The target was translation initiation factor 2 subunit beta from a Candidatus Woesearchaeota archaeon.

Target sequence: MAFKHKYEDMLKKAYKQLPEVEATDSRFEIPKVHGRLQGNRTIITNFNQIASYLRRDESHFLKFMVRELATTCEVNNGAATFVGKHSPSVLNTKIEKYVKEFVLCKQCGKPDTELIVEKDDTFKRCEACGSKVSIRSIK

Starting binder: GGFTEKDIYELIEKYKKEIVKAFGLDEDDFEKFFNKEGRKRVEEIVDLFKNGILSEKEVKRRVARAVIRIYLKYALENQ

In silico complex, binder last:
């Protein structure tokens, strides 16, 4: 309780110094998958760019996608190659699921969040409202 | 008007100075901390901009939030 209020107070004071944070156009448009099929494999050429846009480590995003597609993947030069034939529609749907669960703040709905790992626990910290909530680890 | 990669770095310096002044920080100490803790986030913003993924407005927002985030980490770790 005391730590939560201190962080939120510090966040509010910092926002007053840089009002341009509040003047953003609020567009959050997840890049669509750029991909192709190559035999029994699906290549997402902009995989790293999507992770970077979401402010997530490529490894965390990859682990989610591997689990959701029930497959294996190799990443090379920012492109991800998944075993199996996966349509762009399915891939973009899984990415939207990732965003809802791991990126969007449950309290304010903004995507300005980060993941914090403390020992065996993972938390989502909102940079906009200061919310910190426990979230599941991807196994 | 041509917003460029150089403008991103100038904006970062501007926001760092504003935070240093507003909170009475040691400028050299915060600069060292920022260079250590903020490098990856800055590189990601620059890369997304260069690839046309972020607009100028989105860059300005992300830069401001990055500076604030690093300031909060600095303040909490230094007492």
């Amino acid at each position: 309780m005391a730590f939560k209020h201190k962080y939120e107070d510090m966040l509010k004071k910092a926002y007053k110094q840089l009002p341009e944070v509040e003047a953003t156009d609020s567009r959050f448009e997840i890049p669509k998958v750029h991909g192709r099929l190559q035999g029994n494999r699906t290549i997402i050429t902009n995989f790293n760019q999507i992770a970077s846009y979401l402010r997530r480590d490529e490894s965390h995003f990859l682990k989610f996608m591997v689990r959701e597609l029930a497959t294996t993947c190799e990443v090379n030069n920012g492109a991800a190659t998944f075993v199996g034939k996966h349509s762009p529609s399915v891939l973009n749907t899984k990415i939207e699921k990732y965003v809802k669960e791991f990126v969007l703040c449950k309290q304010c709905g903004k995507p300005d969040t980060e993941l914090i790992v403390e020992k065996d626990d993972t938390f989502k910290r909102c940079e906009a409202c200061g919310s910190k909530v426990s979230i599941r680890s991807i196994k | 008007g041509g917003f460029t990669e150089k403008d991103i770095y100038e904006l970062i310096e501007k926001y760092k100075k504003e935070i240093v002044k507003a909170f009475g920080l040691d400028e050299d100490d915060f600069e060292k901390f920022f260079n250590k803790e903020g490098r990856k986030r800055v590189e990601e913003i620059v890369d997304l901009f260069k690839n046309g993924i972020l607009s100028e407005k989105e860059v300005k927002r992300r830069v401001a939030r990055a500076v604030i985030r690093i300031y909060l980490k600095y303040a909490l770790e230094n007492q």

All structures, and all verdicts on whether a substitution helped, hurt or left binding alone, were computed rather than measured.

The first variant, E18M/R65Y, improved the modelled interface. In the binder's first helix, M18 kept the glutamate's contact with target L18 and added target P19, both nonpolar partners that suit methionine. In the third helix, R65 had formed a salt bridge with target D112 and a hydrogen bond with target Y15, but lay near the target's positive K110. Tyrosine gave up those bonds and that repulsion, and rested against target Y15, D112 and A128. Either substitution could have supplied the gain, and both entered the baseline, the best design so far.

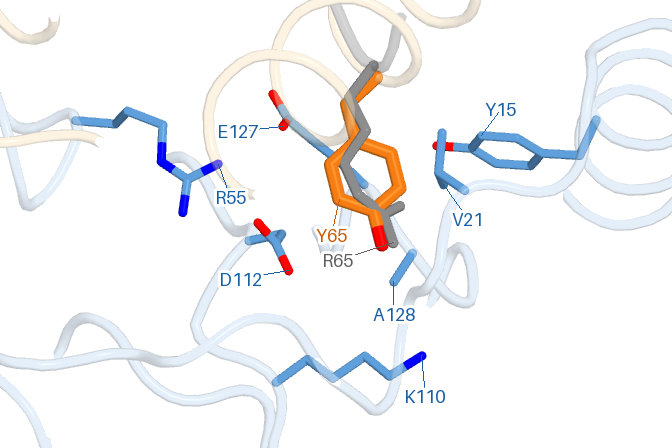
R65Y, with the old side chain gray, the new one orange, and target residues including Y15, K110, D112 and A128 blue. The close-ups each come from a single predicted structure, whose polar contacts are dashed; some don't hold up in repeat predictions, and the text doesn't count them.

L72I, in the third helix, left the modelled interface about the same. Isoleucine met target Y7, M10 and L11 just as leucine had, suggesting that this hydrophobic patch accepted either branching pattern. The baseline kept leucine.

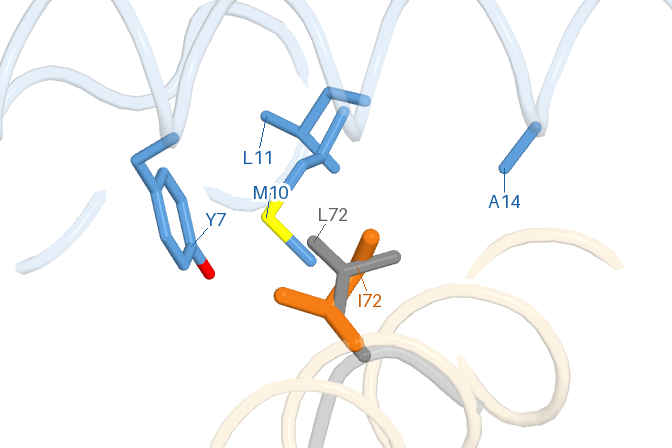
L72I beside target Y7, M10, L11 and A14.

With L72M, the modelled interface improved, and methionine joined the baseline. Its partners were still target Y7, M10 and L11, so the contacts alone did not explain the gain. A flexible, unbranched side chain may have fitted the patch more closely than either branched one.

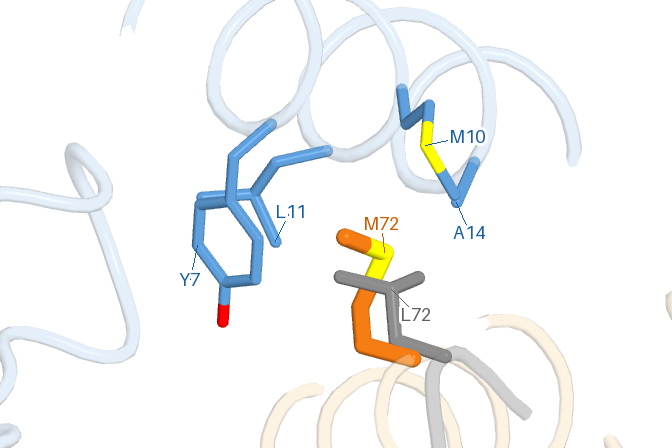
L72M beside target Y7, M10, L11 and A14.

R69S improved the modelled interface and was carried forward. This third-helix arginine had formed a salt bridge with target E114, whereas serine hydrogen-bonded to target E127. Nearby charges rearranged: binder K73 paired with target E114, binder R41 left that glutamate and came near target R55, and binder R62 moved clear of R55. A small polar residue may have eased crowding among positive side chains while still engaging the acidic surface.

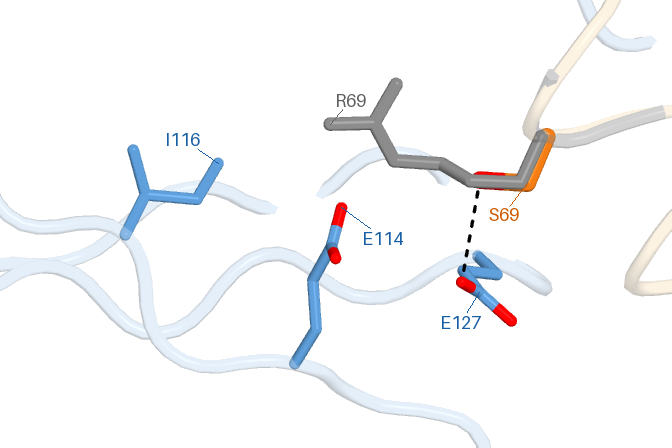
R69S with target E114, I116 and E127.

The modelled interface deteriorated with R41M, so arginine stayed. From the second helix, R41 had made a salt bridge with target E127 despite lying near target R55. Methionine only grazed those residues. Losing the attraction apparently cost more than removing the repulsion saved.

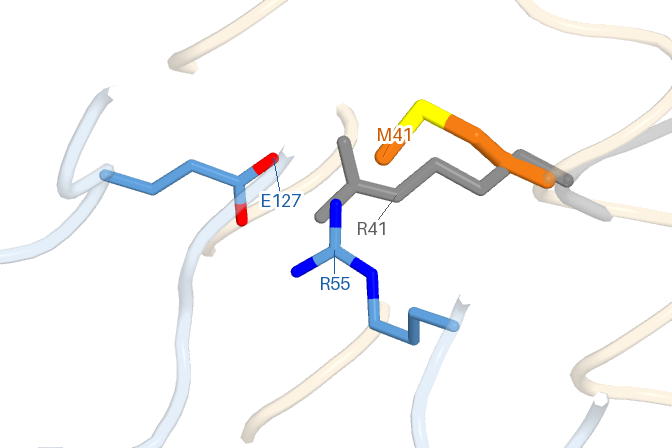
R41M with target R55 and E127.

I53V made no appreciable difference to the modelled interface and was not adopted. From the loop between the binder's second and third helices, valine reached target Q49 and Y53 as isoleucine had. The extra carbon of isoleucine seemed dispensable.

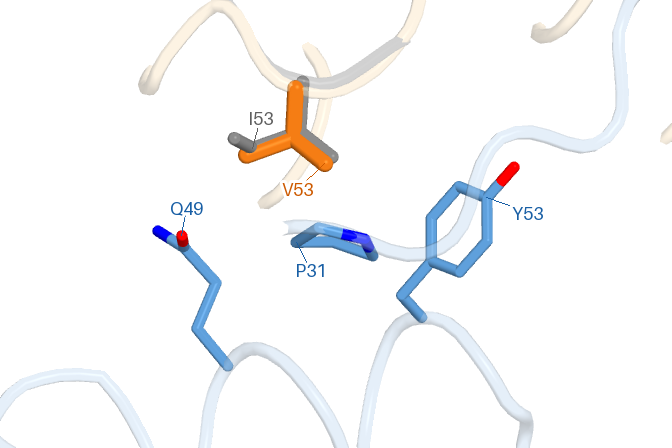
I53V near target P31, Q49 and Y53.

I68E caused a large deterioration of the modelled interface and was discarded. In the third helix, I68 had nestled against target A14, Y15 and L18. The variant could not be placed reliably on the target, so its new contacts were unknown. A likely cause was the cost of stripping water from a charged group to bury it against a largely nonpolar surface.

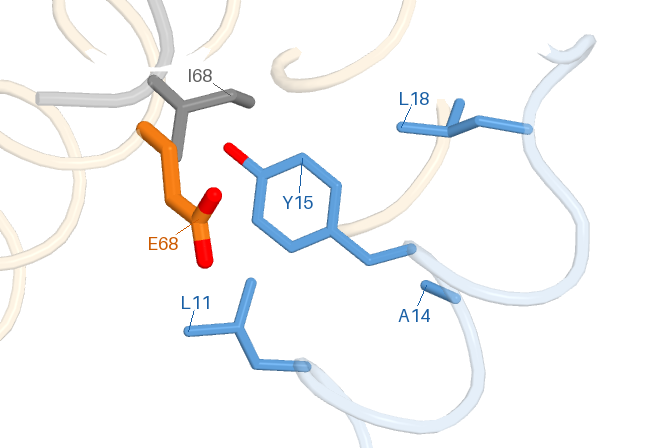
I68E with target L11, A14, Y15 and L18.

After K57E, the modelled interface was essentially unchanged, and the baseline stood. The lysine, early in the third helix, had touched target D25, while glutamate merely brushed target S26. Tolerance of a reversed charge suggested that this position contributed little.

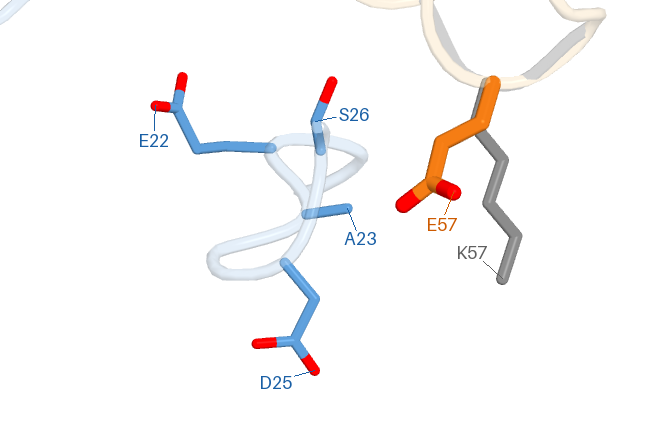
K57E near target E22, A23, D25 and S26.

The modelled interface deteriorated sharply with I53E, which was rejected. Glutamate lost the isoleucine's contacts with target Q49 and Y53 and only skimmed target R55. Further away, binder K40 lost its salt bridge with target D57, and binder L48 parted from target S52. Since valine had been tolerated, this loop position appeared to need a nonpolar side chain to keep the surrounding region seated.

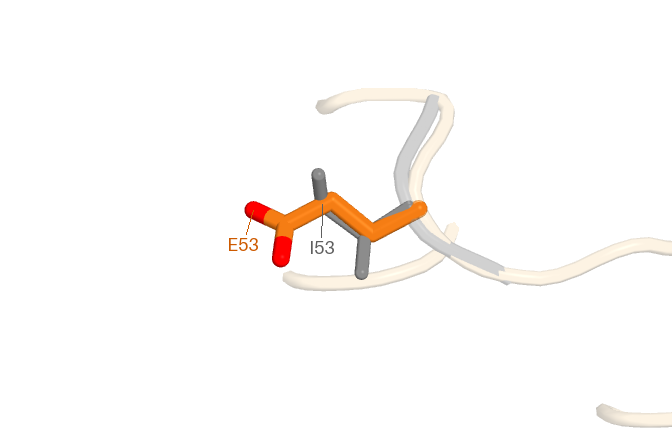
I53E, with the old binder laid onto the new pose and no target residue near enough to be drawn.

I68L neither improved nor worsened the modelled interface appreciably, so isoleucine remained. Leucine kept target A14 and Y15 but exchanged target L18 for L11. Meanwhile binder Y65 gained a hydrogen bond to target Y15, and binder M18 lost its hold on target L18 and P19. These shifts may have offset one another. Set beside the glutamate result, this suggested that hydrophobic character mattered more here than exact shape.

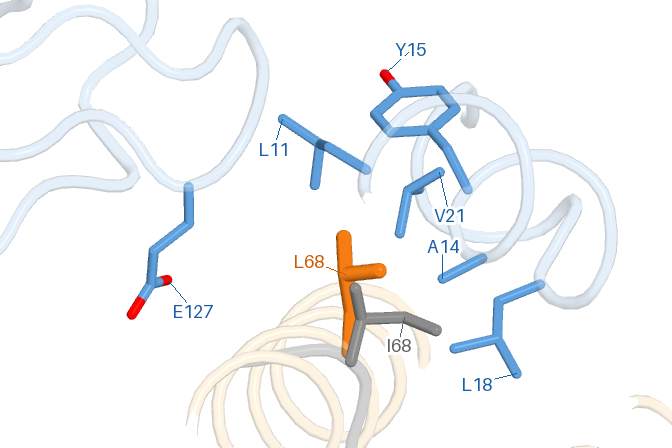
I68L among target residues including L11, A14, Y15 and L18.

With K57W, the modelled interface held steady, and the baseline kept lysine. Tryptophan leaned on target A23 instead of D25. A large aromatic ring thus did no more than either charge, as might be expected at the rim of an interface.

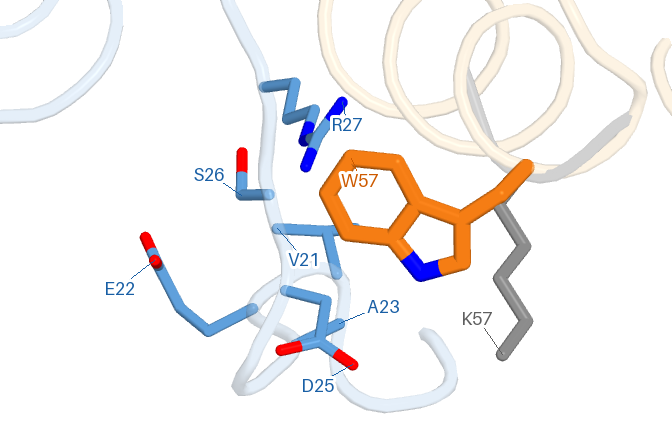
K57W beside target residues including A23, D25 and S26.

R61H also left the modelled interface about level and was not retained. The third-helix arginine had touched target V21 and S26 and formed a salt bridge with target D112, close to the like charge of target K110. Histidine contacted target V21 and A23 and hydrogen-bonded to D112. Relief from repulsion plausibly balanced the loss of the salt bridge.

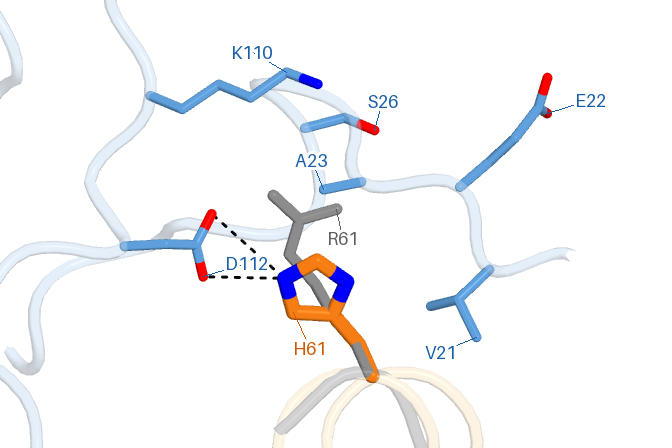
R61H with target residues including V21, A23, K110 and D112.

Under the double substitution L48M/R62E, the modelled interface deteriorated severely, and neither change was kept. In the baseline, second-helix L48 had lain against target S52 and Y53, while third-helix R62 had touched target Y53 and hydrogen-bonded to its backbone. No trustworthy arrangement of the complex emerged for the variant. Glutamate could not replace arginine as a hydrogen-bond donor, and methionine might have fitted less well than leucine, but their effects could not be separated.

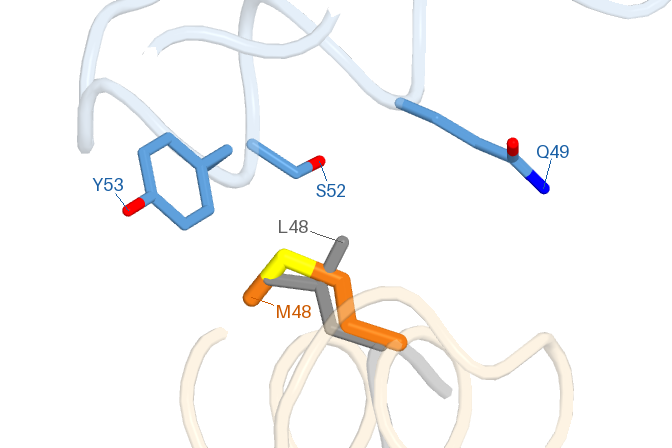
L48M with target Q49, S52 and Y53.

R41V made the modelled interface deteriorate and was dropped. The short valine found no lasting partner on the target, and the salt bridge to target E127 disappeared. With methionine and valine both falling short, arginine's positive charge and reach were probably what mattered.

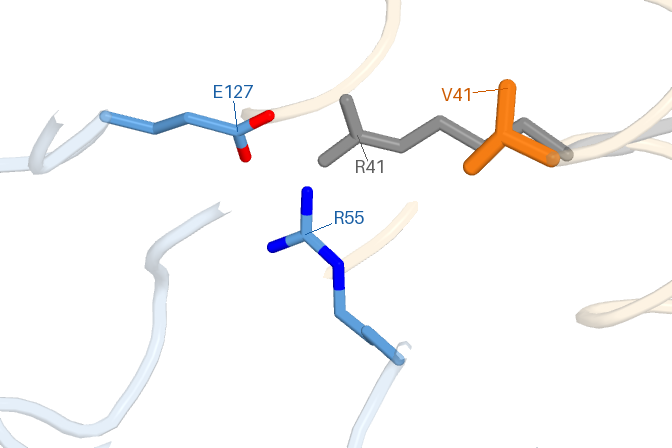
R41V with target R55 and E127.

The modelled interface was little changed by Y65I, and tyrosine stayed in the baseline. Isoleucine preserved the contacts with target Y15, D112 and E127, though not with A128. The aromatic ring therefore seemed unnecessary when another bulky, uncharged side chain covered the site.

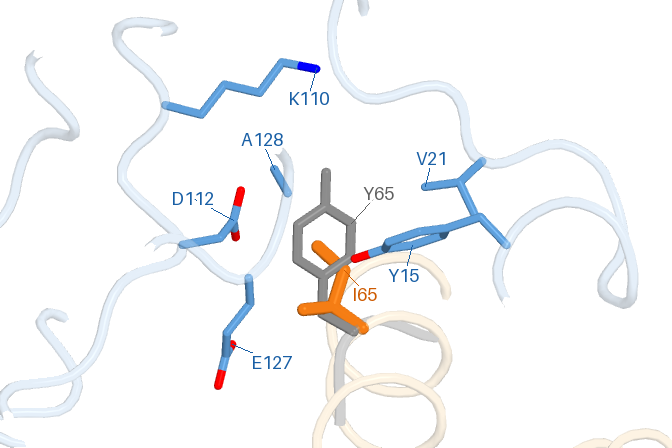
Y65I among target residues including Y15, D112, E127 and A128.

L48E brought a steep deterioration of the modelled interface and was set aside. Where leucine had sat against target S52 and Y53, glutamate made only glancing contact with S52, and binder K40 lost its salt bridge with target D57. As with I53E, a carboxylate seemed a poor replacement for a hydrophobic group beside the ring of target Y53.

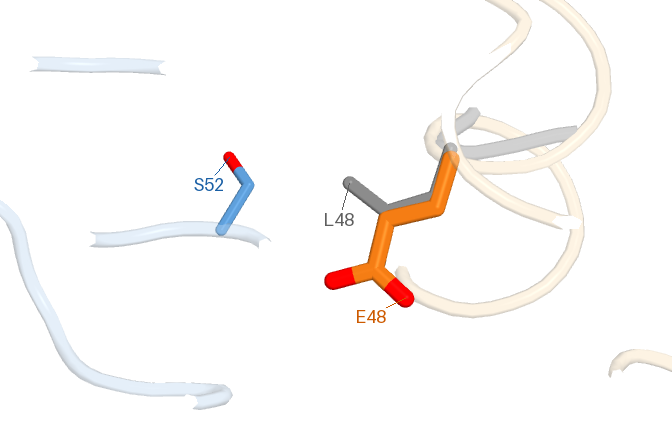
L48E near target S52, with the old binder laid onto the new pose.

The best design overall carried E18M/R65Y/R69S/L72M. Its modelled interface was greatly improved over the start and was predicted with confidence.

Final binder: GGFTEKDIYELIEKYKKMIVKAFGLDEDDFEKFFNKEGRKRVEEIVDLFKNGILSEKEVKRRVAYAVISIYMKYALENQ

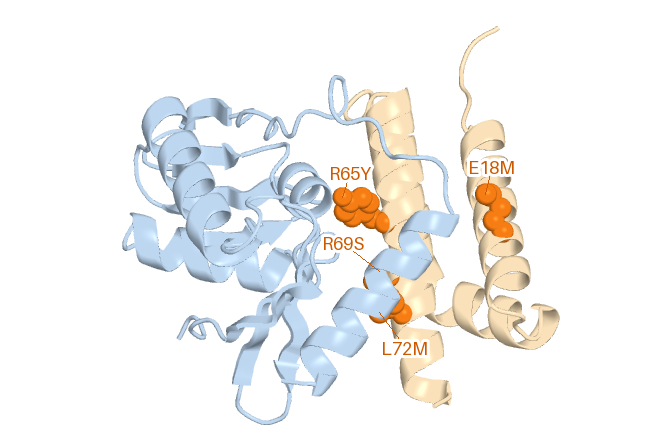
The whole final complex, with the target pale blue, the binder pale orange, and side chains that differ from the start as orange spheres.

The predictions favored a binder that covered two regions of this target with hydrophobic side chains. Along the target's N-terminal helix and the loop after it, binder position 68 suited isoleucine or leucine, and position 72 did best with methionine. Binder F23 and L76 also lay against that helix, though neither was varied. Around target Y53, the predictions favored leucine at binder position 48 and isoleucine or valine at 53. Binder R62 hydrogen-bonded to the backbone there, but its contribution was never isolated.

Near the target's acidic E114 and E127, the preferred binder residues were polar: arginine at 41 for a salt bridge, and serine rather than arginine at 69. Methionine at binder position 18 and tyrosine at 65 were favored as a pair, with isoleucine about as good at 65, while positions 57 and 61 tolerated the substitutions tried. The changes to avoid, according to the predictions, were glutamate at binder position 48, 53 or 68, a nonpolar replacement for R41, and the L48M/R62E combination.